# A nanobody against an SCP2 domain-containing protein

The target is an SCP2 domain-containing protein from Candidatus Lokiarchaeota.

Target sequence: MAVKILSEEWVKEFGKAINNNPAYKEAAAWWTGDMLVHVEPSGPLDHDVKFFLGLHKGECTGTHIIKEGDNPECEFILAGPYDNFVKVAKGELDTIQGVMSGKLKLTGNMAKLMRATRAAQEIVNSLQNIDTEFL

Starting nanobody, numbered sequentially: ELQLVESGGGLVQAGGSLTVSCAASGFTSDNYAEHWSRQAPGKERELVATILSSGIKYYADTVKGRFTISRDNAKNTLYLQMNSLKPEDTAMYYCARDKMGSDEPTYWGQGTQVTVSG

A model of the two together, with the target as the first chain:
Amino acid sequence: MAVKILSEEWVKEFGKAINNNPAYKEAAAWWTGDMLVHVEPSGPLDHDVKFFLGLHKGECTGTHIIKEGDNPECEFILAGPYDNFVKVAKGELDTIQGVMSGKLKLTGNMAKLMRATRAAQEIVNSLQNIDTEFL
Amino acid sequence: ELQLVESGGGLVQAGGSLTVSCAASGFTSDNYAEHWSRQAPGKERELVATILSSGIKYYADTVKGRFTISRDNAKNTLYLQMNSLKPEDTAMYYCARDKMGSDEPTYWGQGTQVTVSG
Repeated sequence: MAVKILSEEWVKEFGKAINNNPAYKEAAAWWTGDMLVHVEPSGPLDHDVKFFLGLHKGECTGTHIIKEGDNPECEFILAGPYDNFVKVAKGELDTIQGVMSGKLKLTGNMAKLMRATRAAQEIVNSLQNIDTEFL
Repeated sequence: ELQLVESGGGLVQAGGSLTVSCAASGFTSDNYAEHWSRQAPGKERELVATILSSGIKYYADTVKGRFTISRDNAKNTLYLQMNSLKPEDTAMYYCARDKMGSDEPTYWGQGTQVTVSG
């Protein structure tokens, strides 16, 4: 059953998909650092959406849509237009190249992220296991 | 002892080309991301280019199309070919290695100065 992208159900399915990916668990076993994903308006998306990914030692510890007044502490913020995130989700834009080229904006320690390129790819691979209804 | 030693820096005219090299020694055959970063006086260090063990390459927008990162595995040497140099490329250039999938700190070389005069 298709799940609408950026919905509460979708971010919960995203967290489950990460936790059902043994390649992610192996690649990210060393990783600590939560992430805020900020999806900016573009194309069919007409408003900002932010969501939280709790990431700790190979597991997703929780996900939720971030609403006004909710200010989780995140070591990393990844921001960019909806259309570029759709390309990432479909495997058409490499996340690291997106950051290096300015198509996505990273707040946080880039050197630490560069040690996690395999884990980042496995997050995207996990996303592809969700039957996602794009906008 | 783990060492990264850059060489090949120097003075070059704007529009010119230069290749800097980074010889590595003491590193195991572990999976590393290998980088070039630069730091101009009074500025923060900027990641310029990366090559992964898989051969995938990443470039900062400011150098894309002008710089090429490459590696010679037999010589354990990392290269940065810099073309169409501009005065704003003037910086100390550092090679670095990050052990993939680890908390180990970044290993840095001592740097090689590149000065681009107009």

All structures and changes in binding described here are computed predictions, not laboratory measurements.

## CDR1 and CDR3

The first variant carries His35Leu in CDR1, replacing a histidine that rests against target Met114. According to the prediction, it binds far worse than its parent, the best design so far. No reliable pose emerges, though the ring's shape or polarity may supply something leucine lacks.

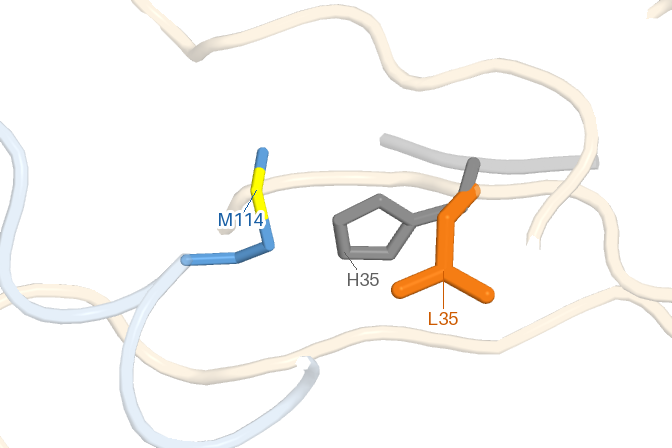
His35Leu beside target Met114, with the old side chain gray, the new one orange and the target blue. These views use one predicted model apiece and draw its polar contacts as dashes; a bond that most other predictions lack is treated as absent in the text.

Asp103Ile replaces a CDR3 aspartate that only grazes target Trp30. The predicted outcome is a large loss of binding. The variant cannot be placed with confidence, and so faint an original contact does not explain the loss.

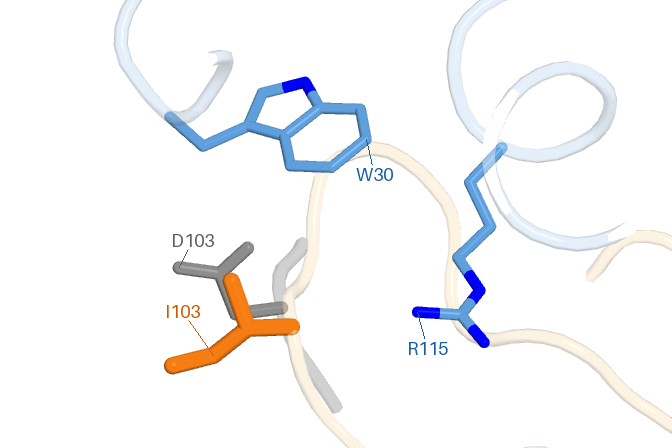
Asp103Ile with target Trp30 and Arg115.

The binder is changed by Asp98Tyr/Glu104Gln. Its Asp98 lies against target Arg115 in a salt bridge, while Glu104 merely brushes that arginine. What follows for modelled binding is impairment, with no dependable pose. Losing the charge pair is a plausible cause, but the mutations are not separated.

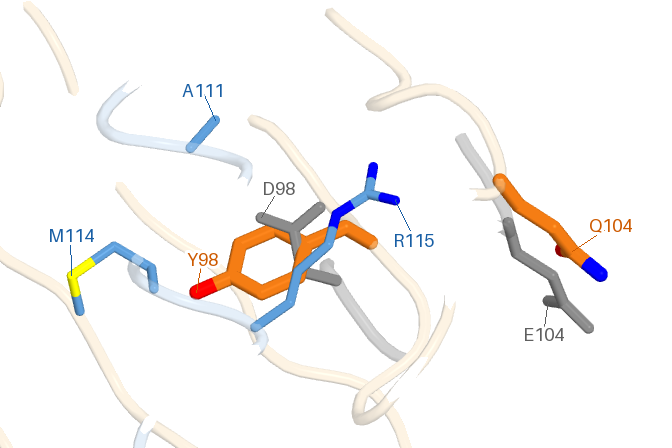
Asp98Tyr/Glu104Gln with target Ala111, Met114 and Arg115.

Gly101Ile adds a branched side chain where the binder's backbone hydrogen-bonds to that of target Arg115. Given this mutation, the model expects greatly diminished binding. The geometry is uncertain, but a bulky hydrophobe may sit poorly beside this polar contact.

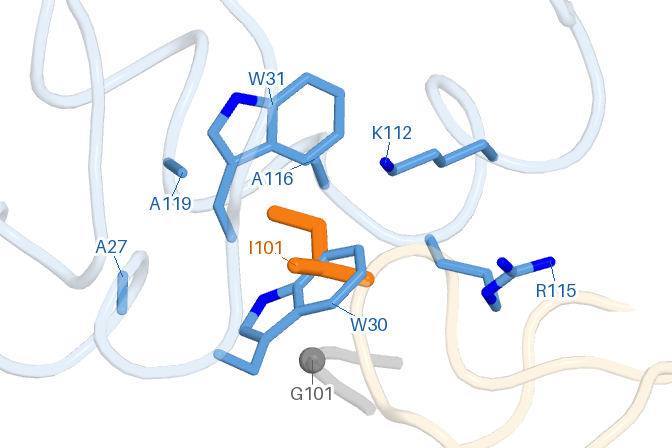
Gly101Ile laid onto the parent's pose, with target residues including Trp30 and Arg115.

## CDR2 and the surface around target Ile96

Tyr58Arg/Thr106Asn alters two loops of the starting design. In CDR2, Tyr58 lies across target Asp94, Ile96, Gln97, Met100 and Met114; in CDR3, Thr106 skims target Ala111 and Arg115. The variant is predicted to bind far worse than the parent and has no convincing pose. A charge may suit this partly hydrophobic surface less than a ring does, although Thr106Asn could contribute.

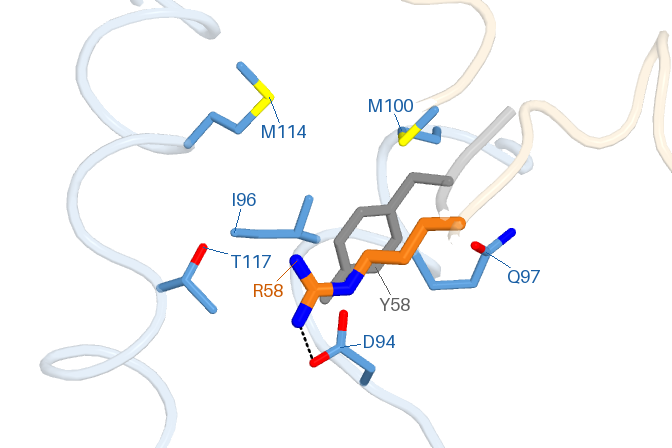
Tyr58Arg with target residues including Asp94, Ile96 and Met100.

Thr50Met/Tyr58Met replaces the same tyrosine and a CDR2 threonine that touches target Met114. The computed outcome is a gain in binding, and this variant becomes the parent. Met50 reaches target Ile96, Met100 and Met114, while Met58 keeps target Ile96, Gln97 and Met100. The flexible methionines seem to share the hydrophobic surface, with Met50 making up for the missing ring.

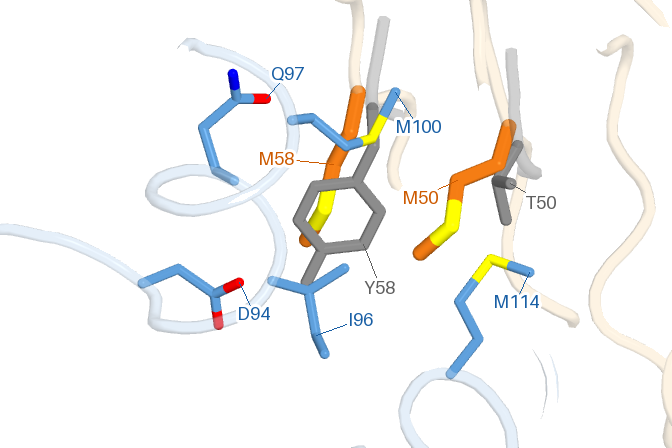
Thr50Met/Tyr58Met with target Asp94, Ile96, Gln97, Met100 and Met114.

Ser29Leu/Met50Thr changes a CDR1 serine with no lasting target contact and removes the methionine from target Ile96, Met100 and Met114. What follows in the prediction is severe impairment, without a trustworthy pose. Threonine may be too short to complement Met58, though an effect of Leu29 cannot be excluded.

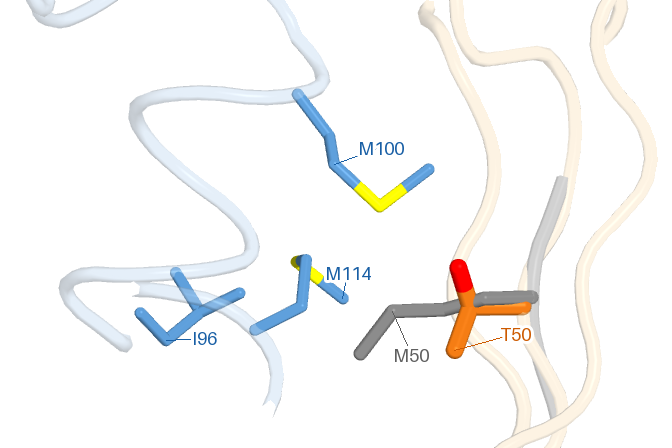
Met50Thr with target Ile96, Met100 and Met114.

## CDR3 and CDR2 together

Met100Glu concerns the binder's own Met100, in CDR3, which lightly touches target Arg115 and Thr117. Given this mutation, the model expects improved binding, and it is carried forward. Glu100 only grazes target Arg115, while binder Leu52 gains contact with target Thr117. Negative charge near the arginine may help, although no new salt bridge appears.

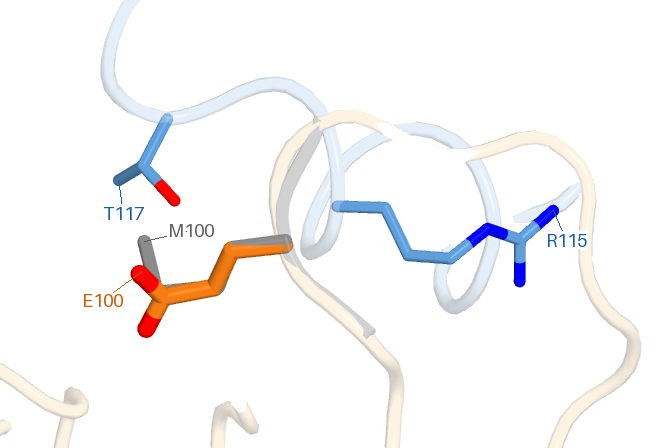
Binder Met100Glu with target Arg115 and Thr117.

Met50Thr/Met58Tyr/Gly101Glu restores the starting CDR2 pair and adds an acid to CDR3. In the parent, Met50 touches target Met100 and Met114, Met58 touches target Ile96, Gln97 and Met100, and Gly101 bonds to the backbone of target Arg115. According to the prediction, the variant binds better, and it becomes the parent.

Thr50 touches only target Met114, while Tyr58 covers target Asp94, Ile96, Gln97 and Met100 and hydrogen-bonds to that aspartate. Glu101 keeps the backbone bond, leans on target Trp30 and forms a salt bridge with target Arg118. These additions plausibly favor binding, but no single mutation is isolated.

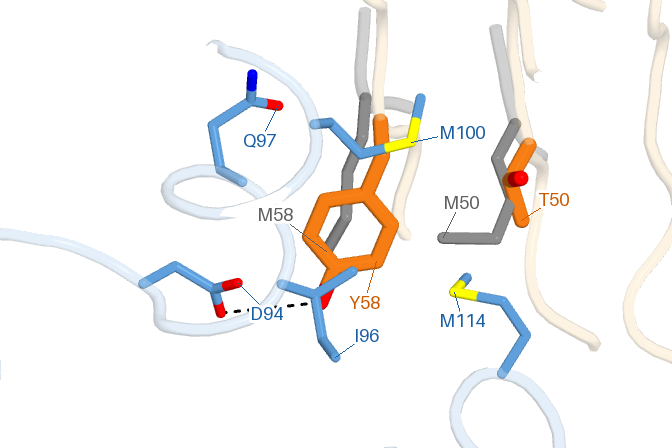
Met50Thr/Met58Tyr with target Asp94, Ile96, Gln97, Met100 and Met114.

## Binder position 58 and target Asp94

Tyr58Met alone removes the ring and its hydrogen bond to target Asp94. The modelled outcome is a large loss of binding. Met58 retains target Ile96, Gln97 and Met100 but not Asp94, and binder Glu101 loses contact with target Trp30. Met58 has fared well only alongside Met50, suggesting that it needs a larger partner than threonine.

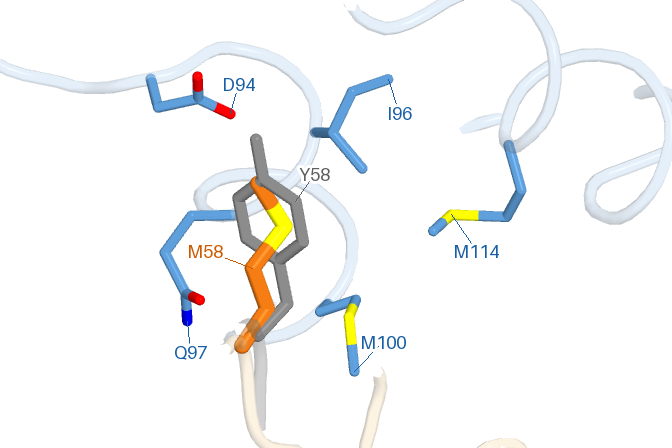
Tyr58Met with target Asp94, Ile96, Gln97, Met100 and Met114.

The binder is changed by Tyr58Ile, putting a branched hydrocarbon in place of the ring that spans target Asp94, Ile96, Gln97 and Met100. What follows for predicted binding is severe impairment. No pose is reliable, but hydrophobicity alone appears insufficient here.

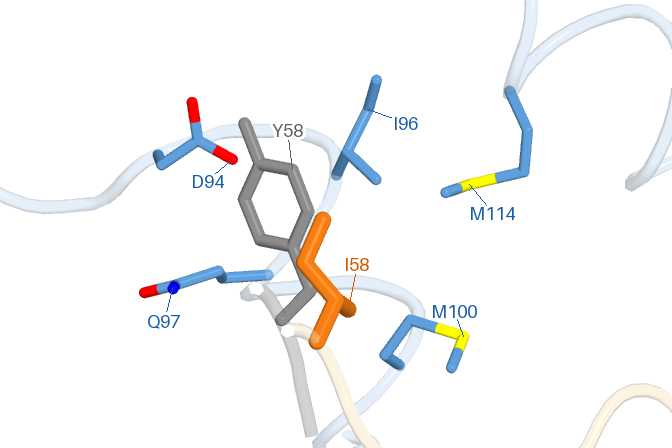
Tyr58Ile with target Asp94, Ile96, Gln97, Met100 and Met114.

Tyr58Arg, now on its own, puts a positive charge where tyrosine bonds to target Asp94. The model expects greatly diminished binding. Yet Arg58 forms a salt bridge with that aspartate and touches target Ile96, Gln97 and Met100. Binder Glu100 also meets target Thr117, while Glu101 touches target Ala116 and hydrogen-bonds to the Thr117 backbone. These contacts do not explain the loss; perhaps stripping water from arginine costs more than the bridge returns.

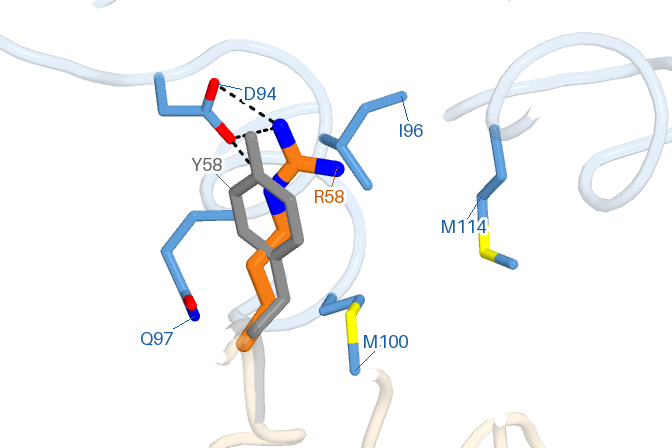
Tyr58Arg with target Asp94, Ile96, Gln97, Met100 and Met114.

## Binder position 101 and target Arg118

Glu101Ile replaces the glutamate that engages target Trp30, Arg115 and Arg118. According to the prediction, this variant binds far worse than the parent. Its placement is uncertain, but isoleucine cannot form the salt bridge. Since it also fares worse than glycine, its branched, nonpolar bulk is probably a liability in itself.

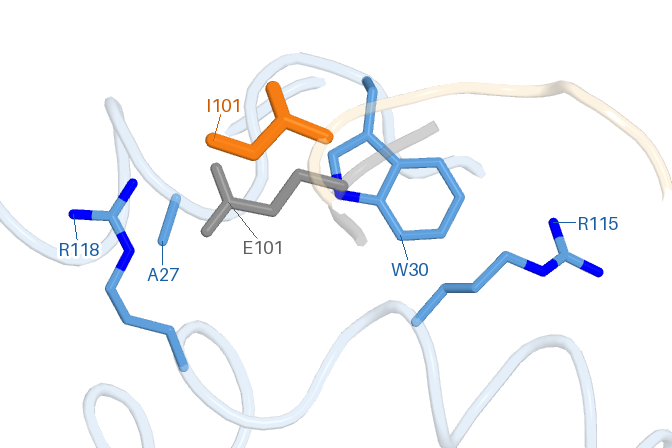
Glu101Ile laid onto the parent's pose, with target Ala27, Trp30, Arg115 and Arg118.

Tyr58Thr/Glu101Met exchanges the binder's partners for both target Asp94 and target Arg118. The computed outcome is a large loss of binding, with no well-defined pose. Threonine lacks the ring's reach and methionine lacks the charge, so either or both may be responsible.

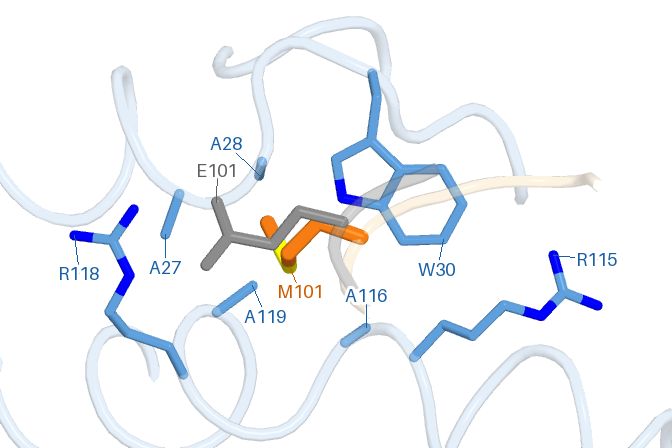
Glu101Met laid onto the parent's pose, with target residues including Trp30, Arg115 and Arg118.

Glu101Asp/Asp103Glu shortens one acid and lengthens another, both of which lie against target Trp30 in the parent. What follows for modelled binding is impairment. Asp101 keeps the backbone bond to target Arg115 and the bridge to Arg118 but leaves the tryptophan, which Glu103 still touches. Length at position 101 may therefore matter alongside charge, though the paired change leaves this open.

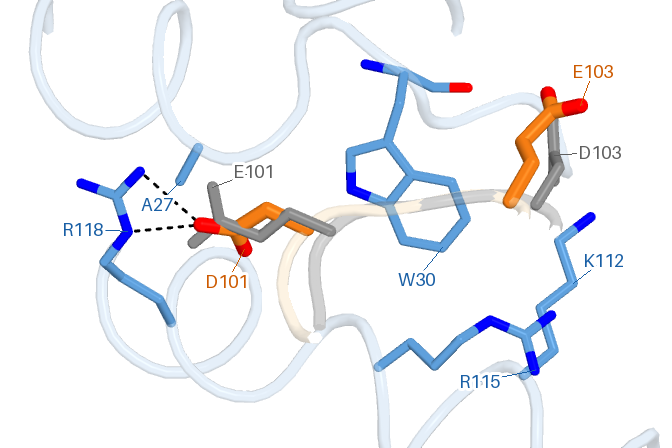
Glu101Asp/Asp103Glu with target residues including Trp30, Arg115 and Arg118.

## CDR1 and target Met114

Ala33Leu enlarges a CDR1 residue that scarcely reaches target Met114. Given this mutation, the model expects improved binding, and the leucine is kept. Leu33 rests against target Met114 and Arg115, probably filling space that alanine leaves open beside the methionine and the arginine's nonpolar stem.

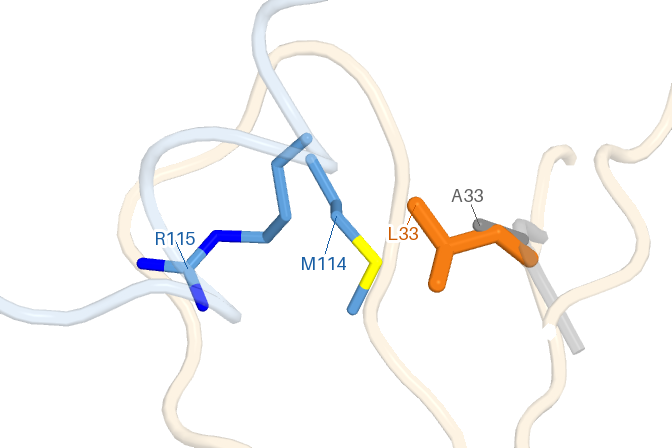
Ala33Leu with target Met114 and Arg115.

## The whole interface

The best design carries Ala33Leu/Met100Glu/Gly101Glu. It is predicted to bind far better than the starting nanobody, and its interface is modelled with confidence.

Final sequence: ELQLVESGGGLVQAGGSLTVSCAASGFTSDNYLEHWSRQAPGKERELVATILSSGIKYYADTVKGRFTISRDNAKNTLYLQMNSLKPEDTAMYYCARDKEESDEPTYWGQGTQVTVSG

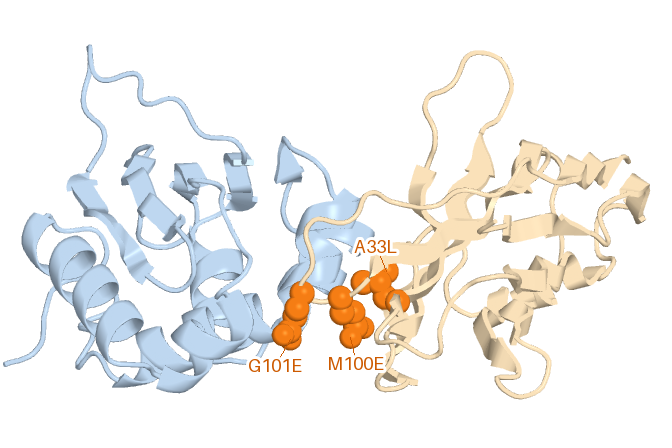
The final complex, with the target pale blue, the binder pale orange and side chains that differ from the start as orange spheres.

The predictions favor a binder that covers the target's methionines. Binder Leu33, His35, Leu47 and Thr50 gather around target Met114, with Leu47 also reaching target Met100 and Met110. Beside Thr50, position 58 is best served by tyrosine, which combines broad packing with a hydrogen bond to target Asp94.

They also favor an acidic CDR3 facing the target's arginines. Binder Asp98 pairs with target Arg115, with Glu100 nearby and backbone hydrogen bonds from positions 101 and 102. Glutamate at 101 reaches both target Arg118 and Trp30, and binder Asp103 lies against the same tryptophan.

The predictions disfavor leucine at binder position 35, isoleucine at 58, 101 or 103, arginine at 58 despite its salt bridge, and methionine at 58 when position 50 is threonine.